Researcher: The target is a nucleotidyltransferase family protein from an unclassified member of the Lentisphaerota, and the binder is a nanobody. Residues are numbered sequentially along each chain shown.
Target sequence: MPQLNRLTKLSNAIRQMARRHNVAKVYVFGSCARGEENAESDIDILVEPNDQASLFDFMNLQDDLENLLQSKVDLVSKRGLHPYIKDDILKEAIEL
Starting nanobody: QVQLVESGGGLVQPGGSLRLSCAASGFTDNIYIVAWFRQAPGKEREGVSWLKPEVDFATYVDSVKDRFTISRHNANNTVYLQMNMLKPEDTAIYYCAAAQQQYSGSNANFKIYWGQGTQVTVSS

Co-folded model of the target and the binder:
Amino acid sequence: MPQLNRLTKLSNAIRQMARRHNVAKVYVFGSCARGEENAESDIDILVEPNDQASLFDFMNLQDDLENLLQSKVDLVSKRGLHPYIKDDILKEAIEL
Amino acid sequence: QVQLVESGGGLVQPGGSLRLSCAASGFTDNIYIVAWFRQAPGKEREGVSWLKPEVDFATYVDSVKDRFTISRHNANNTVYLQMNMLKPEDTAIYYCAAAQQQYSGSNANFKIYWGQGTQVTVSS
């Protein structure tokens, strides 16, 4: 689980970035959370925005995370999860 | 591939006007948002305005309301930011950005593209 360990070590920095962009909670999910990532895997990040968040916040946070992690980041909002896949994603998500 | 190129920046006196252009190549019908951001020296990059092109819906931050207008020219796939009544506080590098939906695309994932930026300087 190299990427999950790396994300955990960076969790304070990630949370500070998220807070600056009106994001209350940050999770990793997908292949990185399951330990199944390969060298080309994107990092799947789930966020829980606060009431003041806007699309500007998501666009900036994605860019900041990609610069920090030097990897492609797929940013997904908890509010935007389709009902049919929401439970599956939330089961595997690991809070940073 | 989507590429975004900003132009129209420059030096202007307080109270003046500038019109920024964001020319896009490789755009598809699935562009969800086009936005303008700015970054002043020593500050974080902040959002300025966005446009949802399909529904012609625009949003502005409070500090630029009634002074800035975002618009789209359908014929040449260009997004504009008209900036009026400019203040020294508006001095920044202005970036165009686009969010493109991915896959079953309903609402979960966006691919974000950024331009290189154009400098706007408002100086008395």
């Amino acid at each position: 689980m190299p990427q999950l360990n790396r994300l955990t070590k960076l969790s304070n920095a990630i949370r500070q970035m998220a807070r600056r962009h009106n994001v209350a909670k940050v999770y990793v999910f997908g292949s990185c959370a399951r330990g199944e990532e390969n060298a080309e895997s994107d990092i799947d990040i789930l966020v829980e925005p606060n009431d003041q968040a806007s699309l500007f916040d998501f666009m900036n946070l994605q860019d900041d995370l990609e610069n920090l992690l030097q990897s492609k980041v797929d940013l997904v909002s908890k509010r935007g999860l389709h009902p049919y896949i929401k439970d599956d994603i939330l089961k595997e998500a690991i809070e940073l | 591939q989507v590429q975004l190129v900003e132009s129209g920046g420059g030096l202007v006196q307080p109270g003046g006007s500038l019109r920024l252009s964001c020319a896009a190549s490789g755009f598809t019908d699935n562009i969800y948002i086009v936005a303008w951001f700015r970054q002043a020296p020593g500050k974080e990059r902040e959002g300025v305005s966005w446009l949802k092109p399909e529904v012609d819906f625009a949003t502005y931050v409070d500090s630029v309301k009634d002074r800035f207008t975002i618009s789209r020219h359908n014929a040449n796939n260009t997004v504009y930011l008209q900036m009026n009544m400019l203040k020294p506080e508006d001095t920044a590098i202005y970036y165009c950005a686009a969010a493109q939906q991915q896959y079953s695309g309903s609402n979960a994932n966006f691919k974000i593209y950024w331009g290189q930026g154009t400098q706007v300087t408002v100086s008395s």
Nobody has measured binding here; the structures and the effects of each change alike are computed by a structure prediction model.

What's the likely effect of Lys111Arg?

Modeller: Likely no real change in predicted binding, so the parent sequence stays as it is. Residue 111 is in CDR3. The parent's lysine is modelled near the target's Lys72, where two positive charges gain nothing from each other. The arginine forms salt bridges with the target's Asp42 and Asp74. Arginine keeps the positive charge, which may be why so little changes overall.

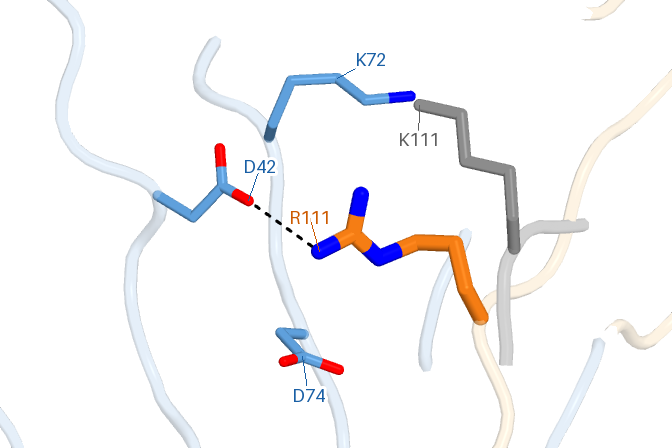
Lys111Arg in close-up, with the old side chain in gray, the new one in orange and the target's Asp42, Lys72 and Asp74 in blue. In every panel, a dashed line is a polar contact in that particular model; some don't hold up in repeat predictions, and the text doesn't count them.

Researcher: Would Ala108Ser tighten or loosen the grip on the target?

Modeller: Neither, by the prediction, and the parent sequence is kept. Ala108, also in CDR3, only grazes the target's Leu75, Val76, Ser77 and Gly80. The serine can't be placed with confidence, so its contacts are unknown. Both side chains are small, so a modest effect is unsurprising.

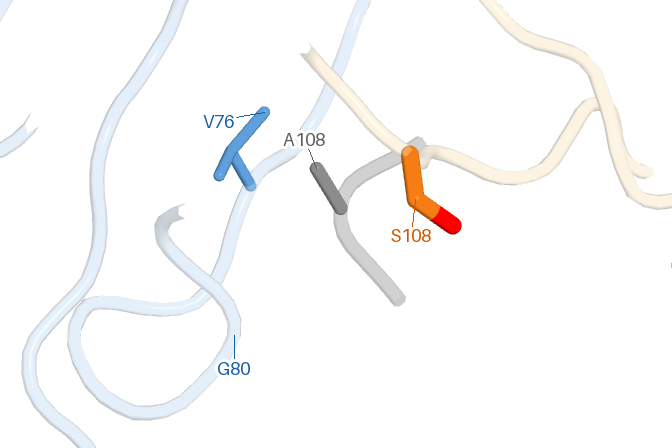
Ala108Ser in close-up, with the target's Val76 and Gly80.

Researcher: Is the nanobody a worse binder after Ile33Ala than the parent sequence is?

Modeller: No, it is predicted to bind better, and the change is carried forward. Ile33, in CDR1, lies against the target's Leu55. Alanine gives up most of that, keeping light contact with Leu55 and Met59. Elsewhere on the binder, Ala97 now meets Met59, while Phe110 and Ile112 both reach Phe58. Arg45 loses a backbone hydrogen bond to Asn60. A smaller side chain at 33 may leave room for its neighbours to settle closer.

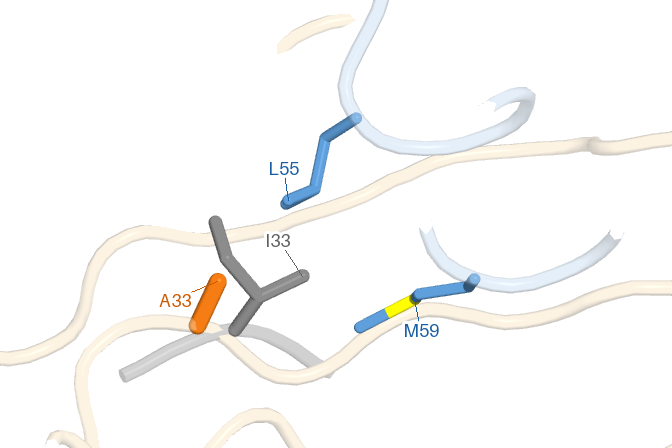
Ile33Ala in close-up, with the target's Leu55 and Met59.

Researcher: Could you say whether Ser106Tyr is a favourable change for binding the target?

Modeller: Neutral, as predicted: neither favourable nor harmful, so it is not adopted. Ser106, in CDR3, has no steady contact with the target. The tyrosine lies against the target's Phe29, Val76, Ile85 and Ile89. That is a good deal of new contact for a large aromatic side chain, and the contacts don't explain why it brings no predicted gain.

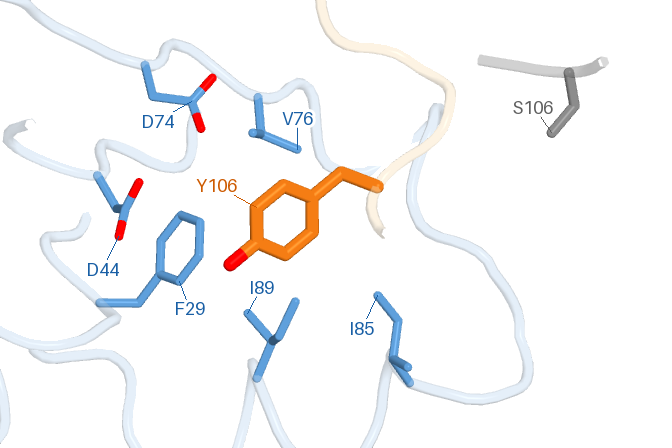
Ser106Tyr in close-up, the old binder laid onto the new pose, with the target's Phe29, Asp44, Asp74, Val76, Ile85 and Ile89.

Researcher: What's the likely effect of Lys111Ser?

Modeller: Likely no real change in predicted binding; the parent sequence stands. In this parent, Lys111 is modelled in salt bridges with the target's Asp42 and Asp74, though still close to Lys72. Serine has no charge and keeps only a hydrogen bond to Asp74. Relief from the nearby Lys72 may offset part of what the lost salt bridges cost.

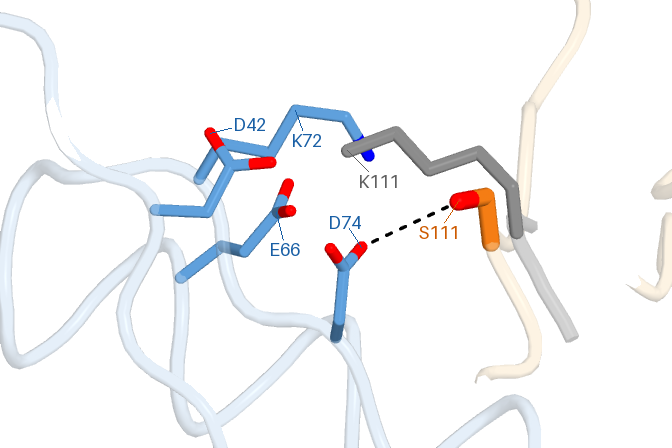
Lys111Ser in close-up, with the target's Asp42, Glu66, Lys72 and Asp74.

Researcher: Would Asn107Ile/Lys111Arg tighten or loosen the grip on the target?

Modeller: Tighten it, according to the prediction, and both changes are carried forward. Asn107, in CDR3, just grazes the target's Gly80, whereas the isoleucine sits against Val76 and Ile89. Arg111 lies along Lys72, and the salt bridges that Lys111 made to Asp42 and Asp74 are not seen in this pose. Ile112 gains a backbone hydrogen bond to Gln62 but leaves Phe58. A nonpolar side chain plausibly suits the nonpolar patch facing 107 better than asparagine does. Still, the two changes came together, and although Lys111Arg alone was neutral in an earlier parent, the credit can't be assigned.

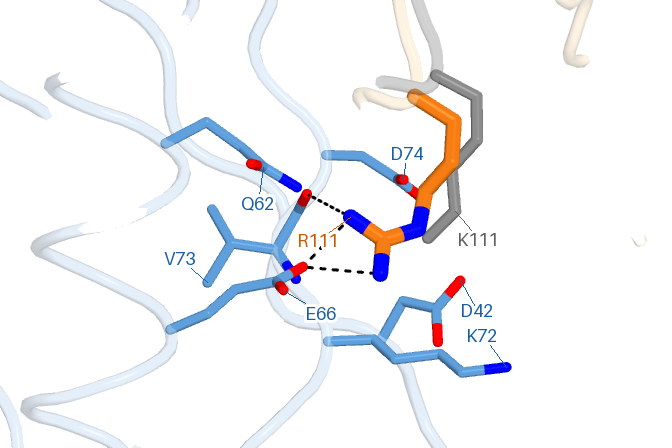
Lys111Arg from the paired design in close-up, with the target's Asp42, Gln62, Glu66, Lys72, Val73 and Asp74.

Researcher: Is the nanobody a worse binder after Ala108Pro than the parent sequence is?

Modeller: No, the prediction has it binding better, and proline is carried forward. Ala108 has only a slight contact with the target's Val76. The proline rests against Leu81 instead. Its larger nonpolar surface is a likely reason for the gain.

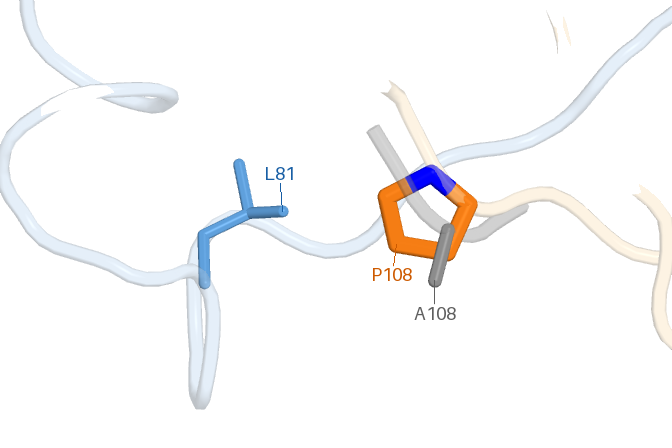
Ala108Pro in close-up, with the target's Leu81.

Researcher: Could you say whether Tyr32Trp/Ile112Val is a favourable change for binding the target?

Modeller: Neutral by prediction, so neither change is kept. In CDR1, Tyr32 skims the target's Leu55, and the tryptophan makes fuller contact with it. In CDR3, valine at 112 keeps everything isoleucine had: packing against Met59 and Gln62, and the backbone hydrogen bond to Gln62. Valine is a slightly smaller nonpolar side chain, which fits the small effect, but the pair can't show whether one change masks the other.

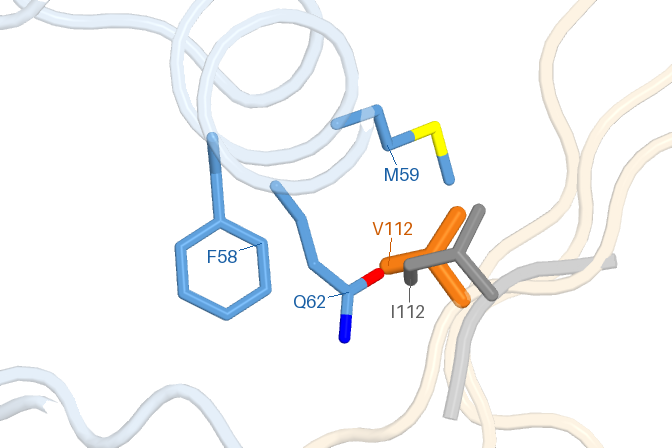
Ile112Val from the paired design in close-up, with the target's Phe58, Met59 and Gln62.

Researcher: What's the likely effect of Ile112Phe?

Modeller: Likely a loss in predicted binding, so isoleucine stays. The phenylalanine still meets the target's Met59 and Gln62 and adds Phe58, but the backbone hydrogen bond to Gln62 is gone. The bulkier ring may simply fit this spot less well.

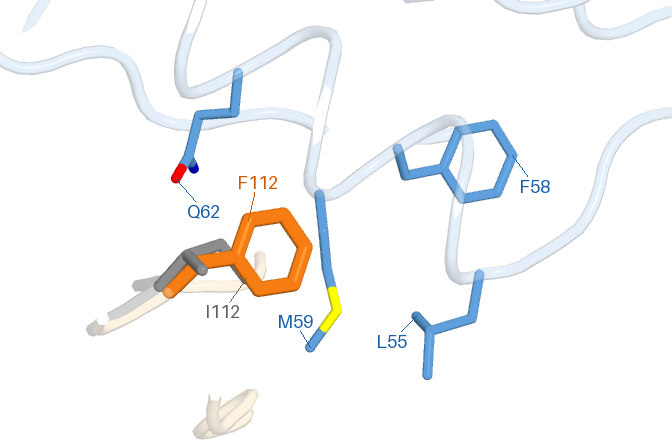
Ile112Phe in close-up, with the target's Leu55, Phe58, Met59 and Gln62.

Researcher: Would Phe110Leu tighten or loosen the grip on the target?

Modeller: Neither, most likely, on the model's account; the parent sequence is unchanged. Phe110, in CDR3, makes only slight contact with the target's Leu75 in this parent. With leucine there, the residue's backbone hydrogen-bonds to Gln62. Both side chains are nonpolar, which may be why the swap is tolerated.

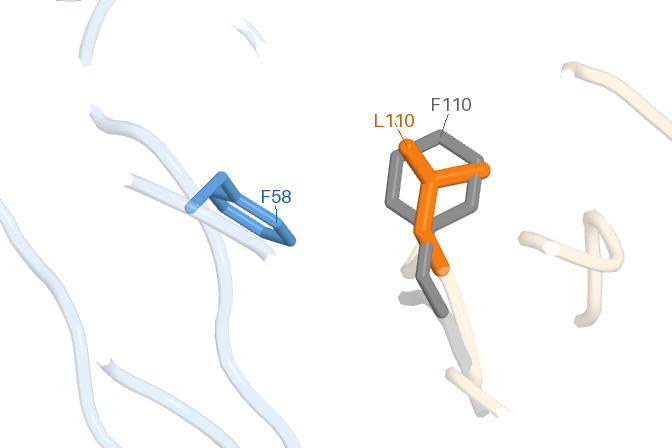
Phe110Leu in close-up, with the target's Phe58.

Researcher: Is the nanobody a worse binder after Ala99Ile than the parent sequence is?

Modeller: Yes, it is predicted to bind worse, and alanine is retained. Ala99, in CDR3, lightly touches the target's Met59. Isoleucine makes more contact, with both Leu55 and Met59, yet the design ranks lower. Crowding from the larger side chain is a reasonable guess.

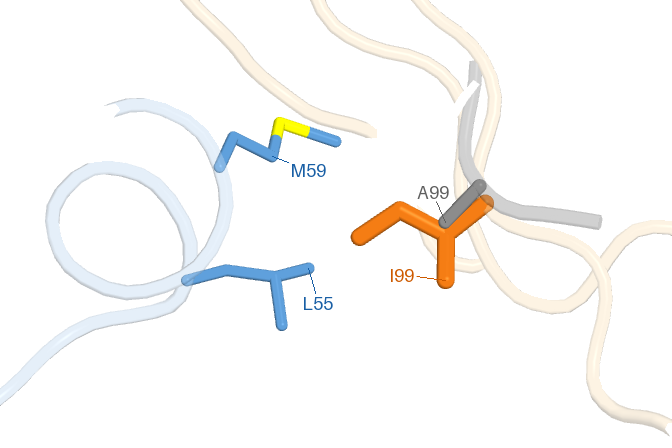
Ala99Ile in close-up, with the target's Leu55 and Met59.

Researcher: Could you say whether Ala35Ile is a favourable change for binding the target?

Modeller: No, it is strongly unfavourable in the prediction, and it is dropped. Ala35, in CDR1, sits against the target's Phe56 and Met59. The isoleucine has no reliable modelled position, so its contacts can't be described. Its extra bulk probably doesn't fit where alanine does.

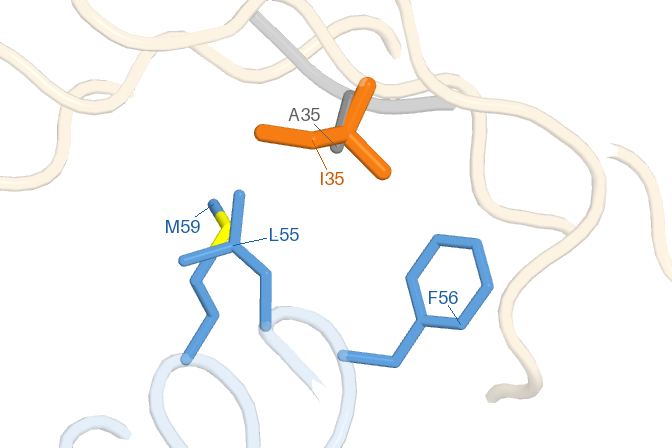
Ala35Ile in close-up, with the target's Leu55, Phe56 and Met59.

Researcher: What's the likely effect of Phe110Gln?

Modeller: Likely a loss in predicted binding; the parent sequence is kept. Phe110 has a slight contact with the target's Leu75. Glutamine at 110 gains a backbone-to-backbone hydrogen bond with Leu75, while the binder's Ile107 loses its contact with Val76. Putting a polar side chain where a nonpolar one sat may be what costs binding.

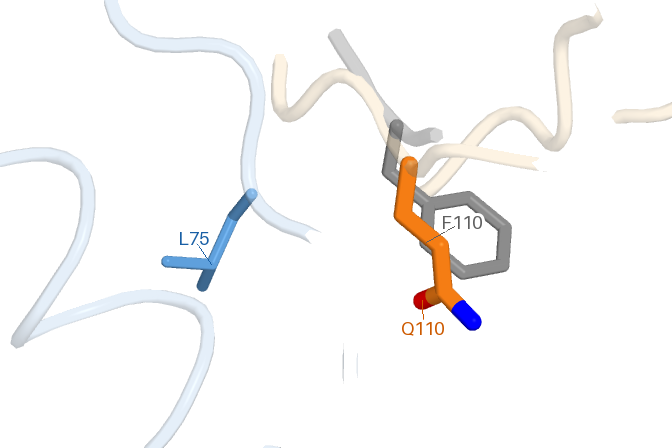
Phe110Gln in close-up, with the target's Leu75.

Researcher: Would Ile112Glu tighten or loosen the grip on the target?

Modeller: Loosen it, and by a large margin in the prediction, so isoleucine remains. Ile112 lies against the target's Met59 and Gln62 and has its backbone hydrogen bond to Gln62. The glutamate isn't confidently placed. A negative charge is a poor replacement for a nonpolar side chain beside Met59, which probably accounts for much of the drop.

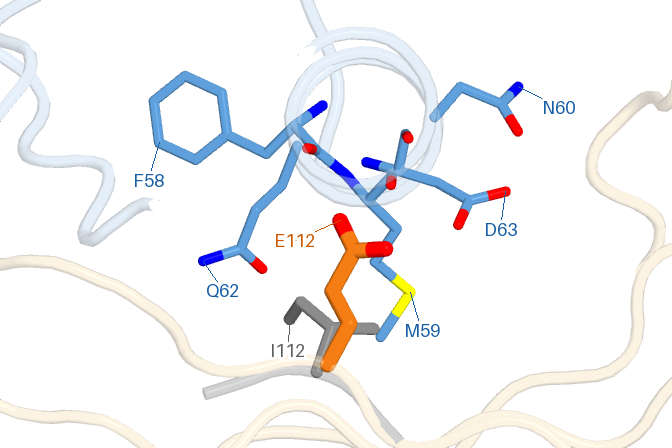
Ile112Glu in close-up, the variant laid onto the earlier design's pose, with the target's Phe58, Met59, Asn60, Gln62 and Asp63.

Researcher: Is the nanobody a worse binder after Asn109Val than the parent sequence is?

Modeller: No, it is expected to bind better, and valine is carried forward. Residue 109, in CDR3, lies against the target's Asp74 before and after. The differences are elsewhere: the binder's Ser104 gains a hydrogen bond to Asp44, and Ile107 moves from Val76 to Phe29, while Pro108 lets go of Leu81. With gains and losses mixed, the contacts don't clearly explain the improvement.

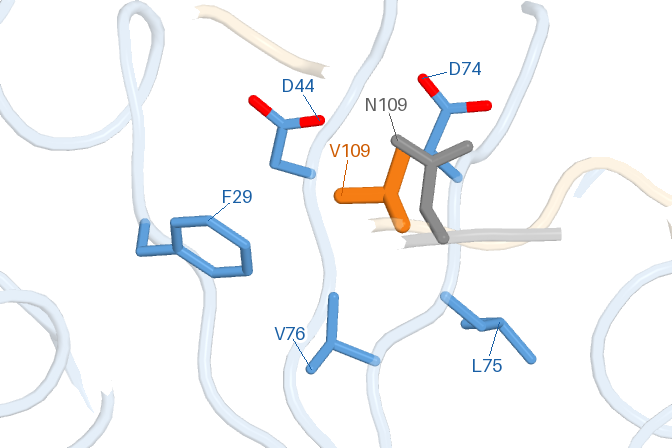
Asn109Val in close-up, with the target's Phe29, Asp44, Asp74, Leu75 and Val76.

Researcher: Could you say whether Phe110Ile is a favourable change for binding the target?

Modeller: Unfavourable, by the prediction, so phenylalanine stays. In this parent, Phe110 lies against the target's Phe58 and shares a backbone-to-backbone hydrogen bond with Leu75. Isoleucine is modelled with the same contacts, so they don't explain the loss. Nor is a missing aromatic ring a sufficient answer, since leucine was neutral here in an earlier parent.

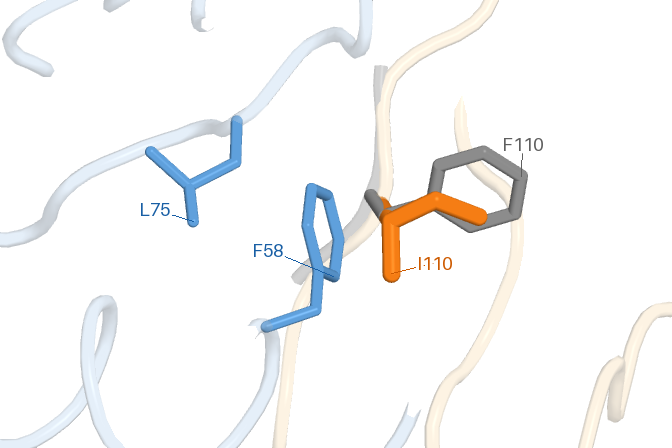
Phe110Ile in close-up, with the target's Phe58 and Leu75.

Researcher: What's the likely effect of Phe110Leu/Ile112Phe?

Modeller: Likely a loss in predicted binding, and neither change is adopted. Leu110 keeps the backbone hydrogen bond with the target's Leu75 but loses Phe58. Phe112 keeps all of isoleucine's contacts, including the backbone hydrogen bond to Gln62, and adds Leu75. The binder's Ala35 comes away from Phe56. In an earlier parent Ile112Phe alone was harmful and Phe110Leu alone neutral, so bulk at 112 is the likelier culprit, though the pair doesn't prove it.

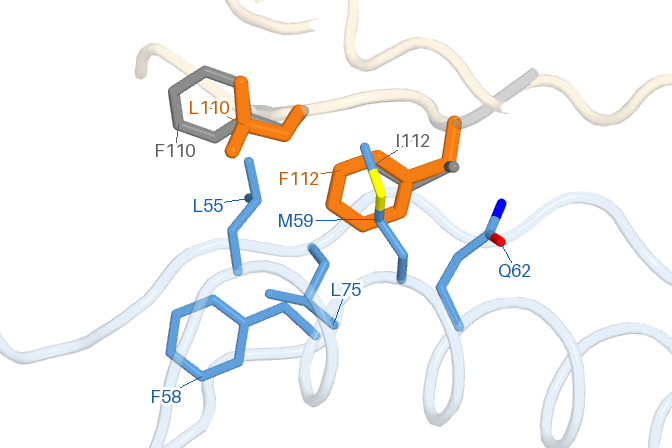
Phe110Leu/Ile112Phe in close-up, with the target's Leu55, Phe58, Met59, Gln62 and Leu75.

Researcher: Would Ala33Asp tighten or loosen the grip on the target?

Modeller: Loosen it, with a large predicted loss, so alanine stays. Ala33 lightly touches the target's Leu55 and Met59; the aspartate keeps only Leu55. Other binder residues lose contacts too: Ala35 with Phe56, Ser104 with Asp44, and Ile112 with Phe58. Pro108 does regain Leu81. A charged side chain is likely a bad match for this nonpolar surface.

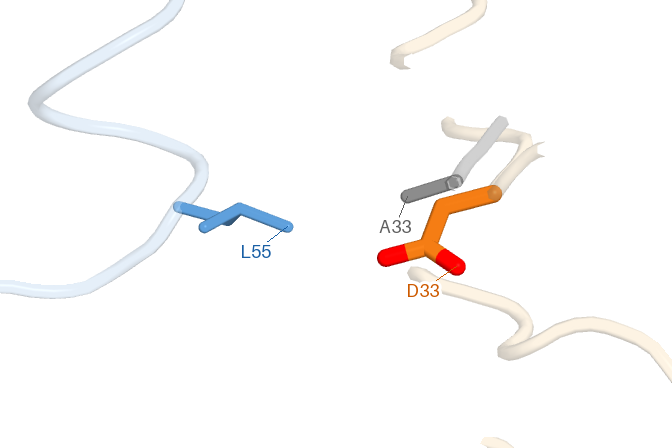
Ala33Asp in close-up, with the target's Leu55.

Researcher: Which sequence ranks best overall, and how does it differ from the start?

Modeller: The best is the parent sequence as it now stands, carrying Ile33Ala, Asn107Ile, Ala108Pro, Asn109Val and Lys111Arg. It is predicted to bind far better than the start, with moderate confidence in the modelled interface.
Best design: QVQLVESGGGLVQPGGSLRLSCAASGFTDNIYAVAWFRQAPGKEREGVSWLKPEVDFATYVDSVKDRFTISRHNANNTVYLQMNMLKPEDTAIYYCAAAQQQYSGSIPVFRIYWGQGTQVTVSS

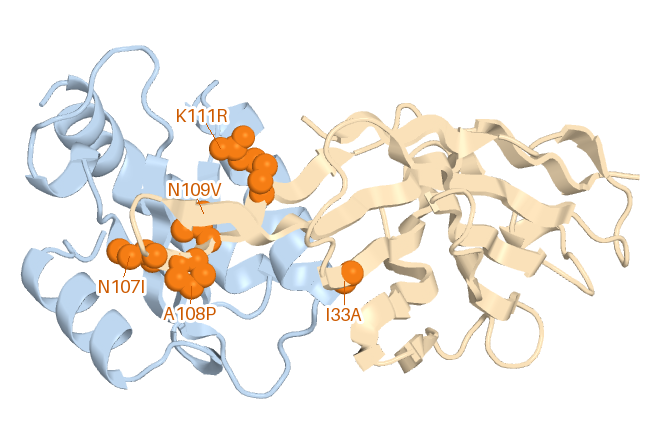
The whole modelled complex, with the target in pale blue, the nanobody in pale orange and the side chains that differ from the start as orange spheres.

Researcher: What does this target want from a binder?

Modeller: The predictions favor a compact, mostly nonpolar centre with charge pairing at its edges. Against the target's Leu55, Phe56 and Met59, they favor alanine at 33, 35 and 99. Isoleucine ranks worse at all three, and aspartate at 33 much worse.

In CDR3, position 112 wants a mid-sized nonpolar side chain. Isoleucine serves well and valine seems tolerated, but phenylalanine looks too big and glutamate is heavily penalised. At 110, phenylalanine is the safest choice: glutamine and isoleucine rank worse, while leucine was neutral in one parent. Proline at 108 and valine at 109 are favored. Isoleucine at 107 is promising beside Phe29, Ile85 and Ile89, but it was tested only together with Lys111Arg.

For charge, Arg111 is modelled in salt bridges with Asp42 and Asp74, yet lysine and serine ranked about level with each other there, so that position looks forgiving. The framework's Arg45 pairs with Asp63, while Phe37, Trp50, Val61 and Trp114 cover the Phe56 and Met59 region. None of those five was varied, so their importance is inferred from contacts alone.

The main things to avoid are bulk at the tight alanine positions and charge in the nonpolar centre. Added contact is no guarantee either: Ser106Tyr and Ala99Ile both gained contacts without any predicted benefit.